# Editing a minibinder against an Acinetobacter GGDEF domain-containing protein

The target is a GGDEF domain-containing protein from Acinetobacter.

Target sequence: MSHQARHDGLTQLPNREYFHQMLAQSFAQGTQDSIALLFIDNDNFKEINDRHGHAAGDAVLLEMAKRLRQALNQHDFVSRLGGDEFAIIVKNIEDHHDLIRISENLLHCCRQPLIFNHHPIYFSFSIGIALAQSASSPEMLINNADMAMYKAKQLAQHWYIFAEHGRMAKG

Starting binder sequence: NELRRIISEVRAAAEIVRERGNGGEEDVRKAVEEFAKESFRRFRRYAKEEGFNEELFDAYLEAIFELKKALAAN

Folding the sequences together gives this model.
């Protein structure tokens, strides 16, 4: 229940446990039809750490946390699950066009480099997306988003949406 | 190969769920969801060893879709 028990020590975003609680709460309240889950994973986090050191990697995670929060509405839930992975619960989604617009905005806001020790560090991420309306439970919503993110990462695409028929939309 | 075996297992699970007609029951739903999660974990493990193959992953996703469709149909 304390802030420390529910928040990531580095970014101060909600942690993995808090994310799972919020997702389950959204399903229990019957609001799942208007939410989507976005999984975000940094494409080159290991390379950043290897090239610039772990302090640079931490700075990238902090900058990602900042930019993600700035690009989203106040009611959207942003969390860090660990490592270089983030999860976002986006609300008031009406269709795939909303998801595409949000995903492109997130990618656009993160195109600017991070200046760390007077040097630019470029980073990018991949987004796996699933609509709650296409999932029977919070657990399946998570699995759907995870499968979409896996495909995005494997094919070096910016985002994939897990569609209702198991088919992916991509950009 | 092991990836094709995983796909066949998911397809077989979809047939079982489709034949039983009890996809709405909570215990069945949870068991199917756990099976799907484990199948994805197994797929990733073997894909890491054998190399990612988009055609095999797309076949896996289609199998998962059929399983979920069978579950929703009761």
């Amino acid at each position: 229940m304390s802030h420390q028990a529910r928040h990531d020590g580095l970014t101060q975003l909600p942690n993995r446990e808090y994310f799972h609680q919020m997702l389950a709460q959204s399903f229990a309240q019957g609001t799942q039809d208007s939410i989507a889950l976005l999984f975000i994973d940094n494409d080159n986090f290991k390379e950043i750490n290897d090239r610039h050191g772990h302090a640079a990697g931490d700075a990238v995670l902090l900058e990602m946390a900042k930019r993600l929060r700035q690009a989203l509405n106040q009611h959207d839930f942003v969390s860090r699950l660990g490592g270089d992975e983030f999860a976002i619960i986006v609300k008031n989604i009406e269709d795939h066009h909303d998801l595409i617009r949000i995903s492109e905005n997130l990618l656009h806001c993160c195109r600017q480099p991070l200046i760390f020790n007077h040097h630019p560090i470029y980073f990018s991420f991949s987004i796996g997306i699933a609509l709650a309306q296409s999932a029977s439970s919070p657990e399946m919503l998570i699995n759907n988003a995870d499968m979409a993110m896996y495909k995005a990462k494997q094919l070096a695409q910016h985002w994939y949406i897990f569609a209702e028929h198991g088919r992916m939309a991509k950009g | 190969n092991e990836l094709r075996r995983i796909i066949s297992e998911v397809r077989a699970a979809a047939e079982i769920v489709r034949e039983r007609g009890n996809g709405g029951e909570e215990d069945v739903r949870k068991a199917v969801e756990e099976f799907a999660k484990e199948s994805f974990r197994r797929f990733r493990r073997y894909a890491k060893e054998e190399g990612f193959n988009e055609e095999l992953f797309d076949a896996y996703l289609e199998a998962i879709f059929e399983l979920k469709k069978a579950l929703a149909a009761n």

All structures and outcomes here are computed, not measured: each effect comes from scoring the interface of a predicted complex.

## 1. F43W and D58A

This mutant is expected to hurt binding badly. In the binder's second helix, F43 only grazes the target's Y150, and the larger tryptophan rests against that ring. In the third helix, however, alanine gives up the salt bridge from D58 to the target's K151 and makes no lasting contact in return. The lost charge pair is a plausible cause, though the two edits cannot be judged separately. The starting design remains the parent sequence.

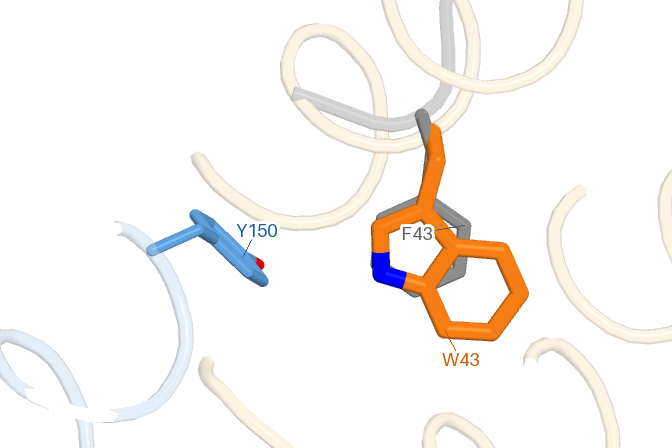
F43W beside the target's Y150, with the old side chain in gray, the new one in orange and target residues in blue. In every panel, a dashed line is a polar contact in that particular model; the text goes by what most predictions agree on, which may be fewer bonds.

## 2. R44N and E62T

By the score, this pair is far inferior to the parent sequence. The binder's R44, in the second helix, forms a salt bridge with the target's D146 and lies against Y150, while E62, in the third, just brushes the target's H165. The mutant cannot be placed reliably on the target, so its contacts are unknown. Asparagine lacks arginine's reach and charge, which makes R44N the likelier culprit, but neither edit is tested alone here. Both are dropped.

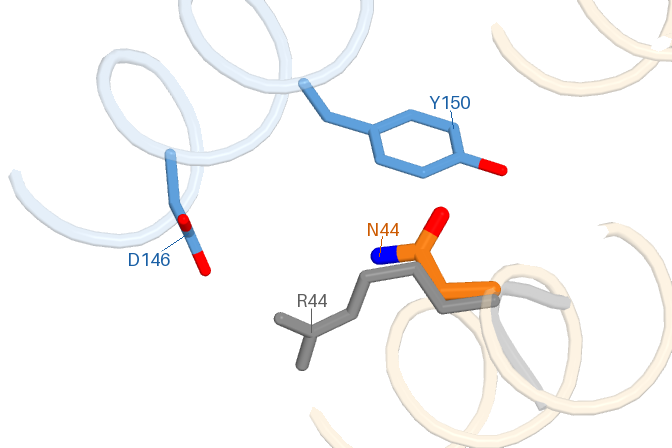
R44N near the target's D146 and Y150, with the mutant overlaid on the parent's pose.

## 3. I64M

I64M is expected to help. Isoleucine at this third-helix position hardly reaches the target's M147, whereas methionine settles against it. A longer, unbranched and flexible side chain probably suits that nonpolar surface.

Other contacts shift too. The binder's V32 meets the target's M140, and its K68 gains a hydrogen bond to the target's N143. The binder's E33 moves against the target's E139 and loses a hydrogen bond to S136. This mutant becomes the parent sequence.

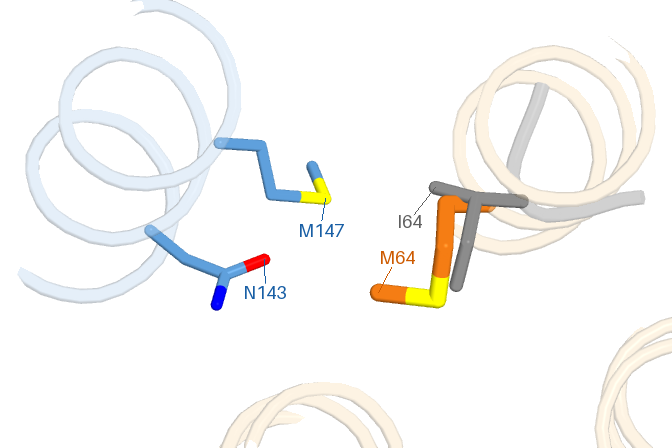
I64M with the target's N143 and M147.

## 4. A47P

The score rates A47P as far inferior. The binder's A47, in the second helix, makes only glancing contact with the target's Y150, and proline makes no stable contact at all. Elsewhere, the binder's A36 and E54 gain contacts with the target's M140 and K151, while the new contacts of binder residues V32 and K68 disappear.

So small a local change hardly explains the result. Proline cannot donate a backbone hydrogen bond, so it may distort the helix that presents F40 and R44 to the target. The edit is discarded.

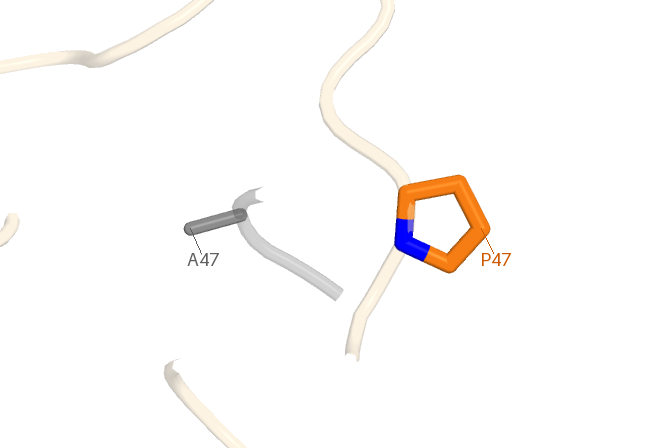
A47P with the parent binder overlaid on the mutant's pose, and no target residue near enough to be drawn.

## 5. D58W

Tryptophan at binder position 58 is expected to hurt a great deal. It replaces the aspartate that pairs with the target's K151 with a bulky, uncharged ring, and the prediction no longer finds a dependable binding arrangement. Both a small and a large neutral residue here have now appeared in poor mutants, which suggests that the negative charge matters. D58 stays.

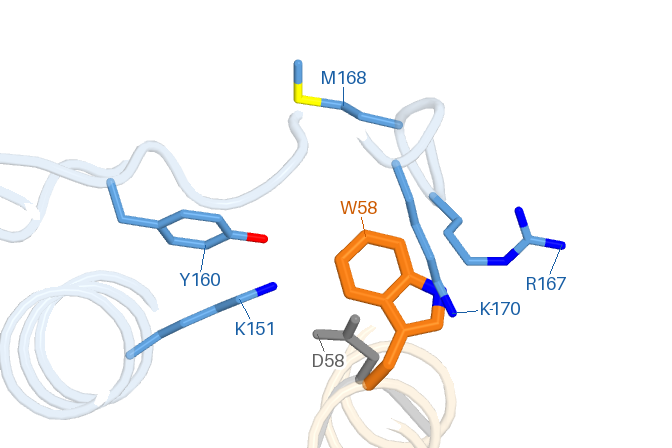
D58W among the target's K151, Y160, R167, M168 and K170, with the mutant overlaid on the parent's pose.

## 6. F40Y

Although it adds only a hydroxyl group, F40Y is far inferior by the score. The binder's F40, in the second helix, nestles against the target's D146, M147 and Y150. Tyrosine still touches the first two and hydrogen-bonds to both the side chain and backbone of D146, but it loses Y150.

The binder's R44 regains its salt bridge to the target's D146, and the contacts of binder residues V32, E33 and K68 slip back toward their starting pattern. The hydroxyl may draw the ring out of its nonpolar seat, at a cost the new hydrogen bonds do not repay. The parent sequence keeps F40.

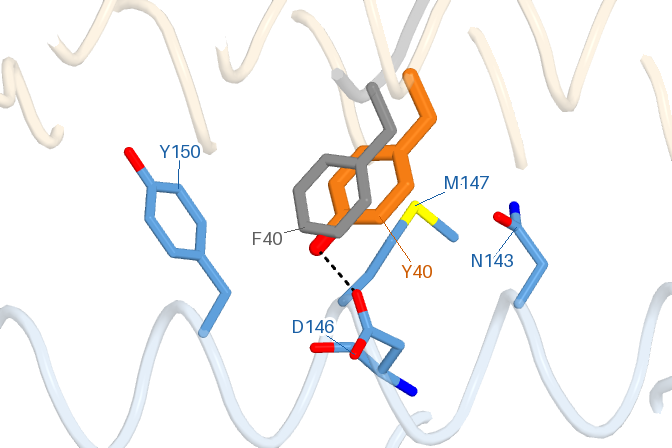
F40Y with the target's N143, D146, M147 and Y150.

## 7. V32A and K37F

Together, these second-helix edits are superior by the score. The binder's K37 scarcely touches the target's N143, whereas phenylalanine spreads across E139, M140 and N143. Alanine at binder position 32 gives up valine's contact with the target's M140, but the binder's A36 and L71 now reach that methionine. The binder's E33 also stops pressing against the like-charged E139 of the target.

Better coverage around M140 could explain the gain, though it cannot be assigned to either edit. Both pass into the parent sequence.

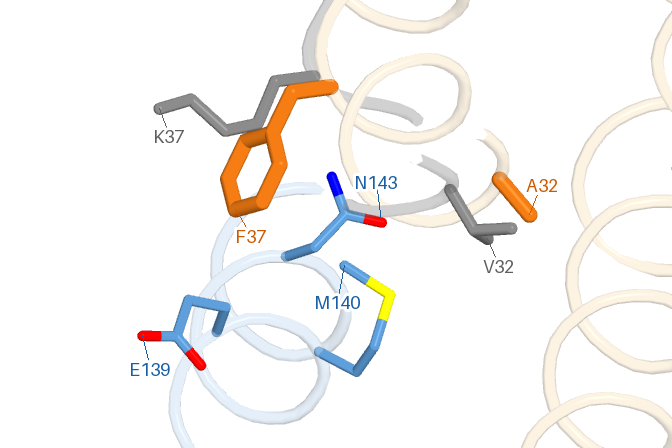
K37F and V32A with the target's E139, M140 and N143.

## 8. L61M

L61M is expected to hurt. From the third helix, the binder's L61 fits against a hydrophobic patch formed by the target's M147, Y160 and F162. Methionine keeps M147 and F162 but trades Y160 for M168. The binder's F65 shifts from the target's A163 to H165 and G166, and its F37 picks up the target's I142.

These exchanges do not clearly account for the decline. Leucine's compact, branched shape may simply fit the patch better, and it is retained.

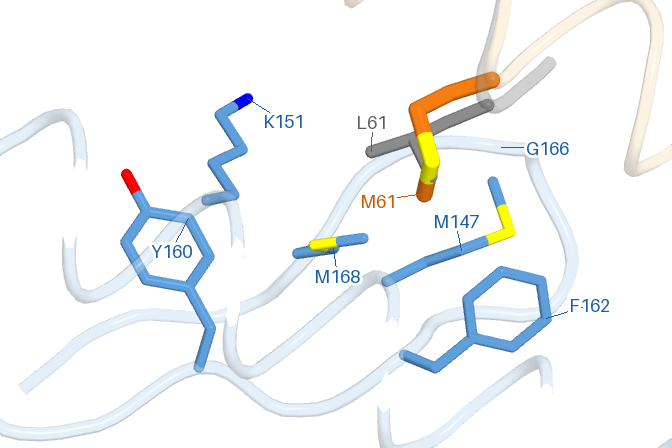
L61M surrounded by target residues including M147, Y160, F162 and M168.

## 9. F52M and L61M

This mutant is inferior by a wide margin in the score. The binder's F52, in the loop between the second and third helices, lies against the target's Y150, Q154 and L155. Methionine there keeps only a faint touch on Q154. At binder position 61, methionine this time preserves all of leucine's partners. The binder's M64 gains the target's F162, while its Y60 and L71 lose the target's M147 and M140, respectively.

Since L61M alone costs less, the extra damage probably comes from removing the aromatic ring at position 52. Neither edit is kept.

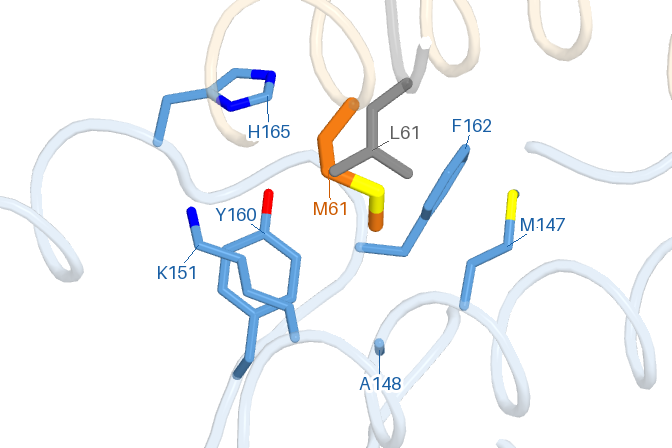
L61M in the double mutant, near target residues including M147, Y160 and F162.

## 10. F37Y and K68V

These two edits are expected to hurt severely. In the parent sequence, F37 covers the target's E139, M140 and N143, while the third helix's K68 lies along the target's M140 and hydrogen-bonds to N143 and N144. No trustworthy complex emerges for the mutant. Valine is short and cannot make those hydrogen bonds, and tyrosine brings a hydroxyl that needs a partner, so either edit could be responsible. The parent sequence stands.

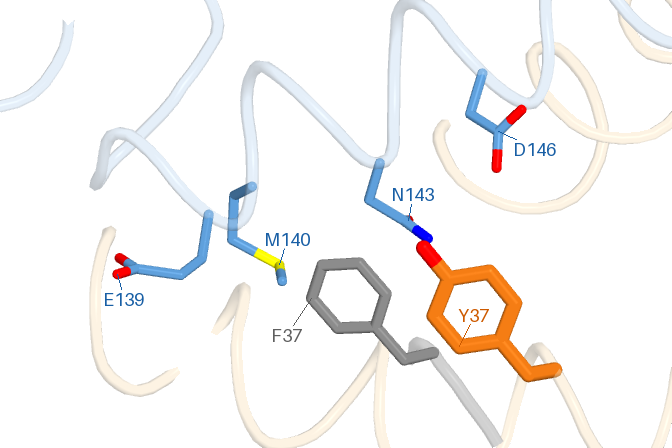
F37Y near the target's E139, M140, N143 and D146, with the mutant overlaid on the parent's pose.

## 11. F57Y and E62D

The score is essentially unchanged by this third-helix pair. Tyrosine at binder position 57 keeps phenylalanine's contacts with the target's Y150 and K151 and adds a hydrogen bond to the backbone of M147. At binder position 62, aspartate exchanges a slight contact with the target's H165 for a salt bridge to R167.

The added polar contacts bring no net gain, perhaps because they only replace interactions with water. The edits are not carried forward.

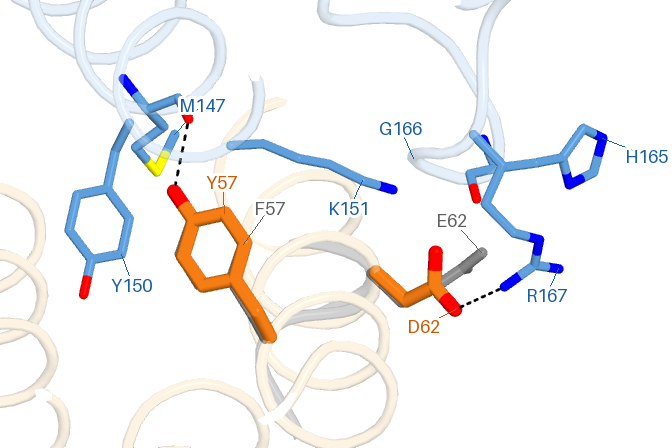
F57Y and E62D with target residues including M147, Y150, K151, H165 and R167.

## 12. F40N

A large loss is expected from F40N. Asparagine is small and polar, and cannot offer the broad face that the binder's F40 presents to the target's D146, M147 and Y150. The mutant's position on the target is left uncertain. Taken with F40Y, this suggests that the site needs a large, fully nonpolar side chain. F40 stays.

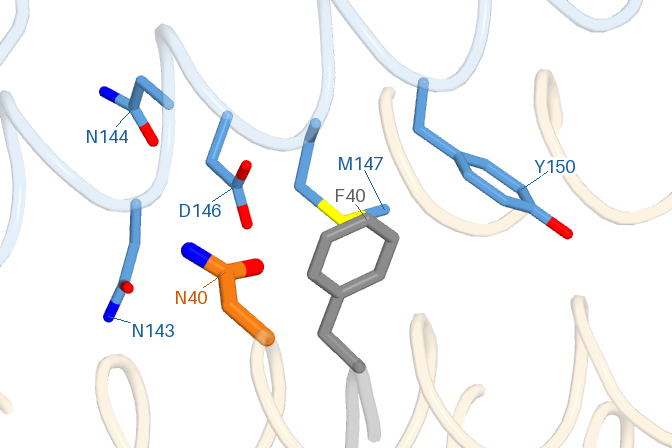
F40N with the target's N143, N144, D146, M147 and Y150.

## 13. R44Y

R44Y comes out far inferior by the score, and its complex cannot be modelled with confidence. In the current parent sequence, R44 rests on the target's Y150 without a steady salt bridge to D146, so a broken charge pair is not enough to explain the result. Arginine's long, flexible, charged side chain may fit beside Y150 in a way that neither tyrosine nor the earlier asparagine can. The edit is rejected.

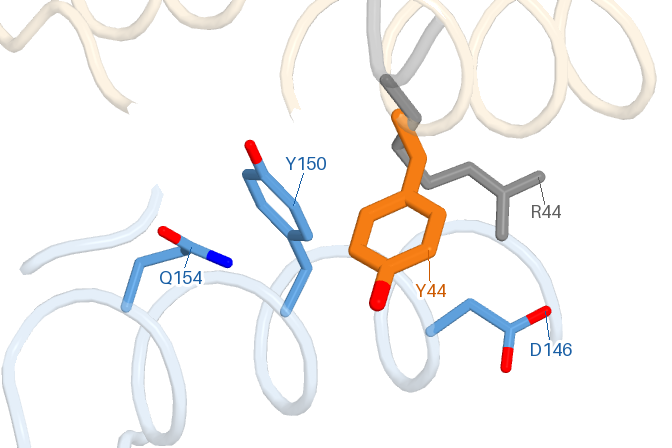
R44Y with the target's D146, Y150 and Q154.

## 14. K68Q

Glutamine at binder position 68 is expected to help. Like lysine, it lies against the target's M140 and hydrogen-bonds to N144. It gives up the bond to N143, but touches S136 and hydrogen-bonds to that residue's backbone. A neutral amide can both donate and accept hydrogen bonds, and is cheaper to bury than a charge, which may suit this partly polar site.

The binder's E54 and F57 gain contacts with the target's K151 and M147, respectively. Its L71 moves from the target's M140 to S136, and its F37 also leaves M140. K68Q joins the parent sequence.

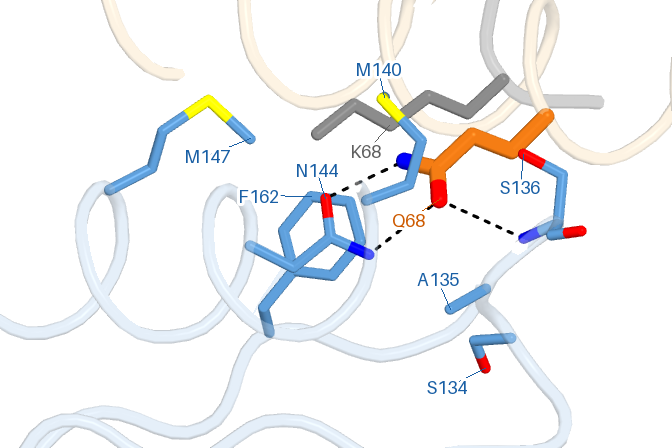
K68Q among target residues including S136, M140 and N144.

## 15. F37K and M64I

Restoring these two starting residues is about neutral by the score. Lysine at binder position 37 only skims the target's E139 and N143, which phenylalanine covers. Isoleucine at binder position 64 now sits against the target's M147, as methionine does. The binder's E54 gains a salt bridge to the target's K170, and its F65 reaches the target's H165.

Any advantage of F37 and M64 therefore seems to depend on the surrounding sequence, although the two edits could also offset each other. The parent sequence is unchanged.

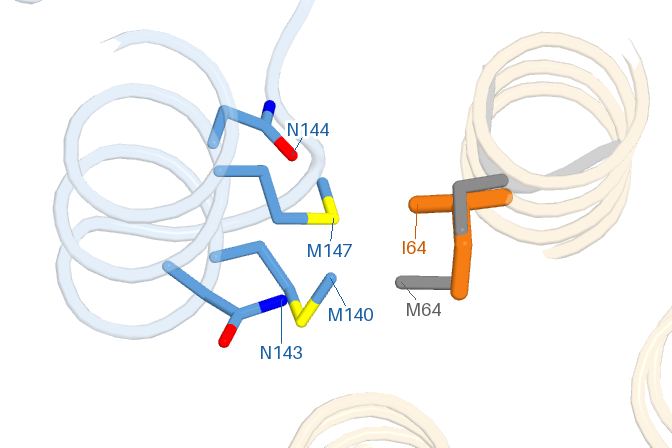
M64I with the target's M140, N143, N144 and M147.

## The resulting design

The best design is mutant 14, which carries V32A, K37F, I64M and K68Q. It is far superior to the starting design by the score, and its interface is predicted with confidence.

Final binder sequence: NELRRIISEVRAAAEIVRERGNGGEEDVRKAAEEFAFESFRRFRRYAKEEGFNEELFDAYLEAMFELQKALAAN

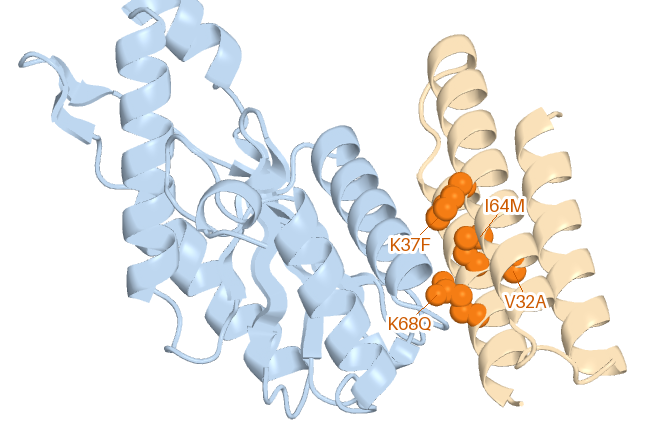
The final complex, with the target in pale blue, the binder in pale orange and the side chains that differ from the start as orange spheres.

## What the predictions favor

The predictions favor a binder that covers the target's M147 and Y150 with nonpolar side chains. That means phenylalanine at binder positions 40 and 52, an aromatic ring at 57, and leucine at 61, where it also reaches the target's Y160 and F162. Binder position 64 can meet M147 with methionine or, in the later background, isoleucine.

Around this core, they favor arginine at binder position 44, beside the target's Y150, and aspartate at 58, which pairs with the target's K151 and R167 in the final model. Glutamine at binder position 68 suits the target's S136, M140 and N144. Alanine at 32 and phenylalanine at 37 are favored as a pair, though the ring at 37 may be dispensable.

The edits to avoid are polar groups at binder position 40, methionine at 52 or 61, loss of the charged side chain at 44 or 58, and proline within the second helix. Extra hydrogen bonds and salt bridges do not guarantee better predicted binding, especially when they come at the expense of a well-fitted nonpolar contact.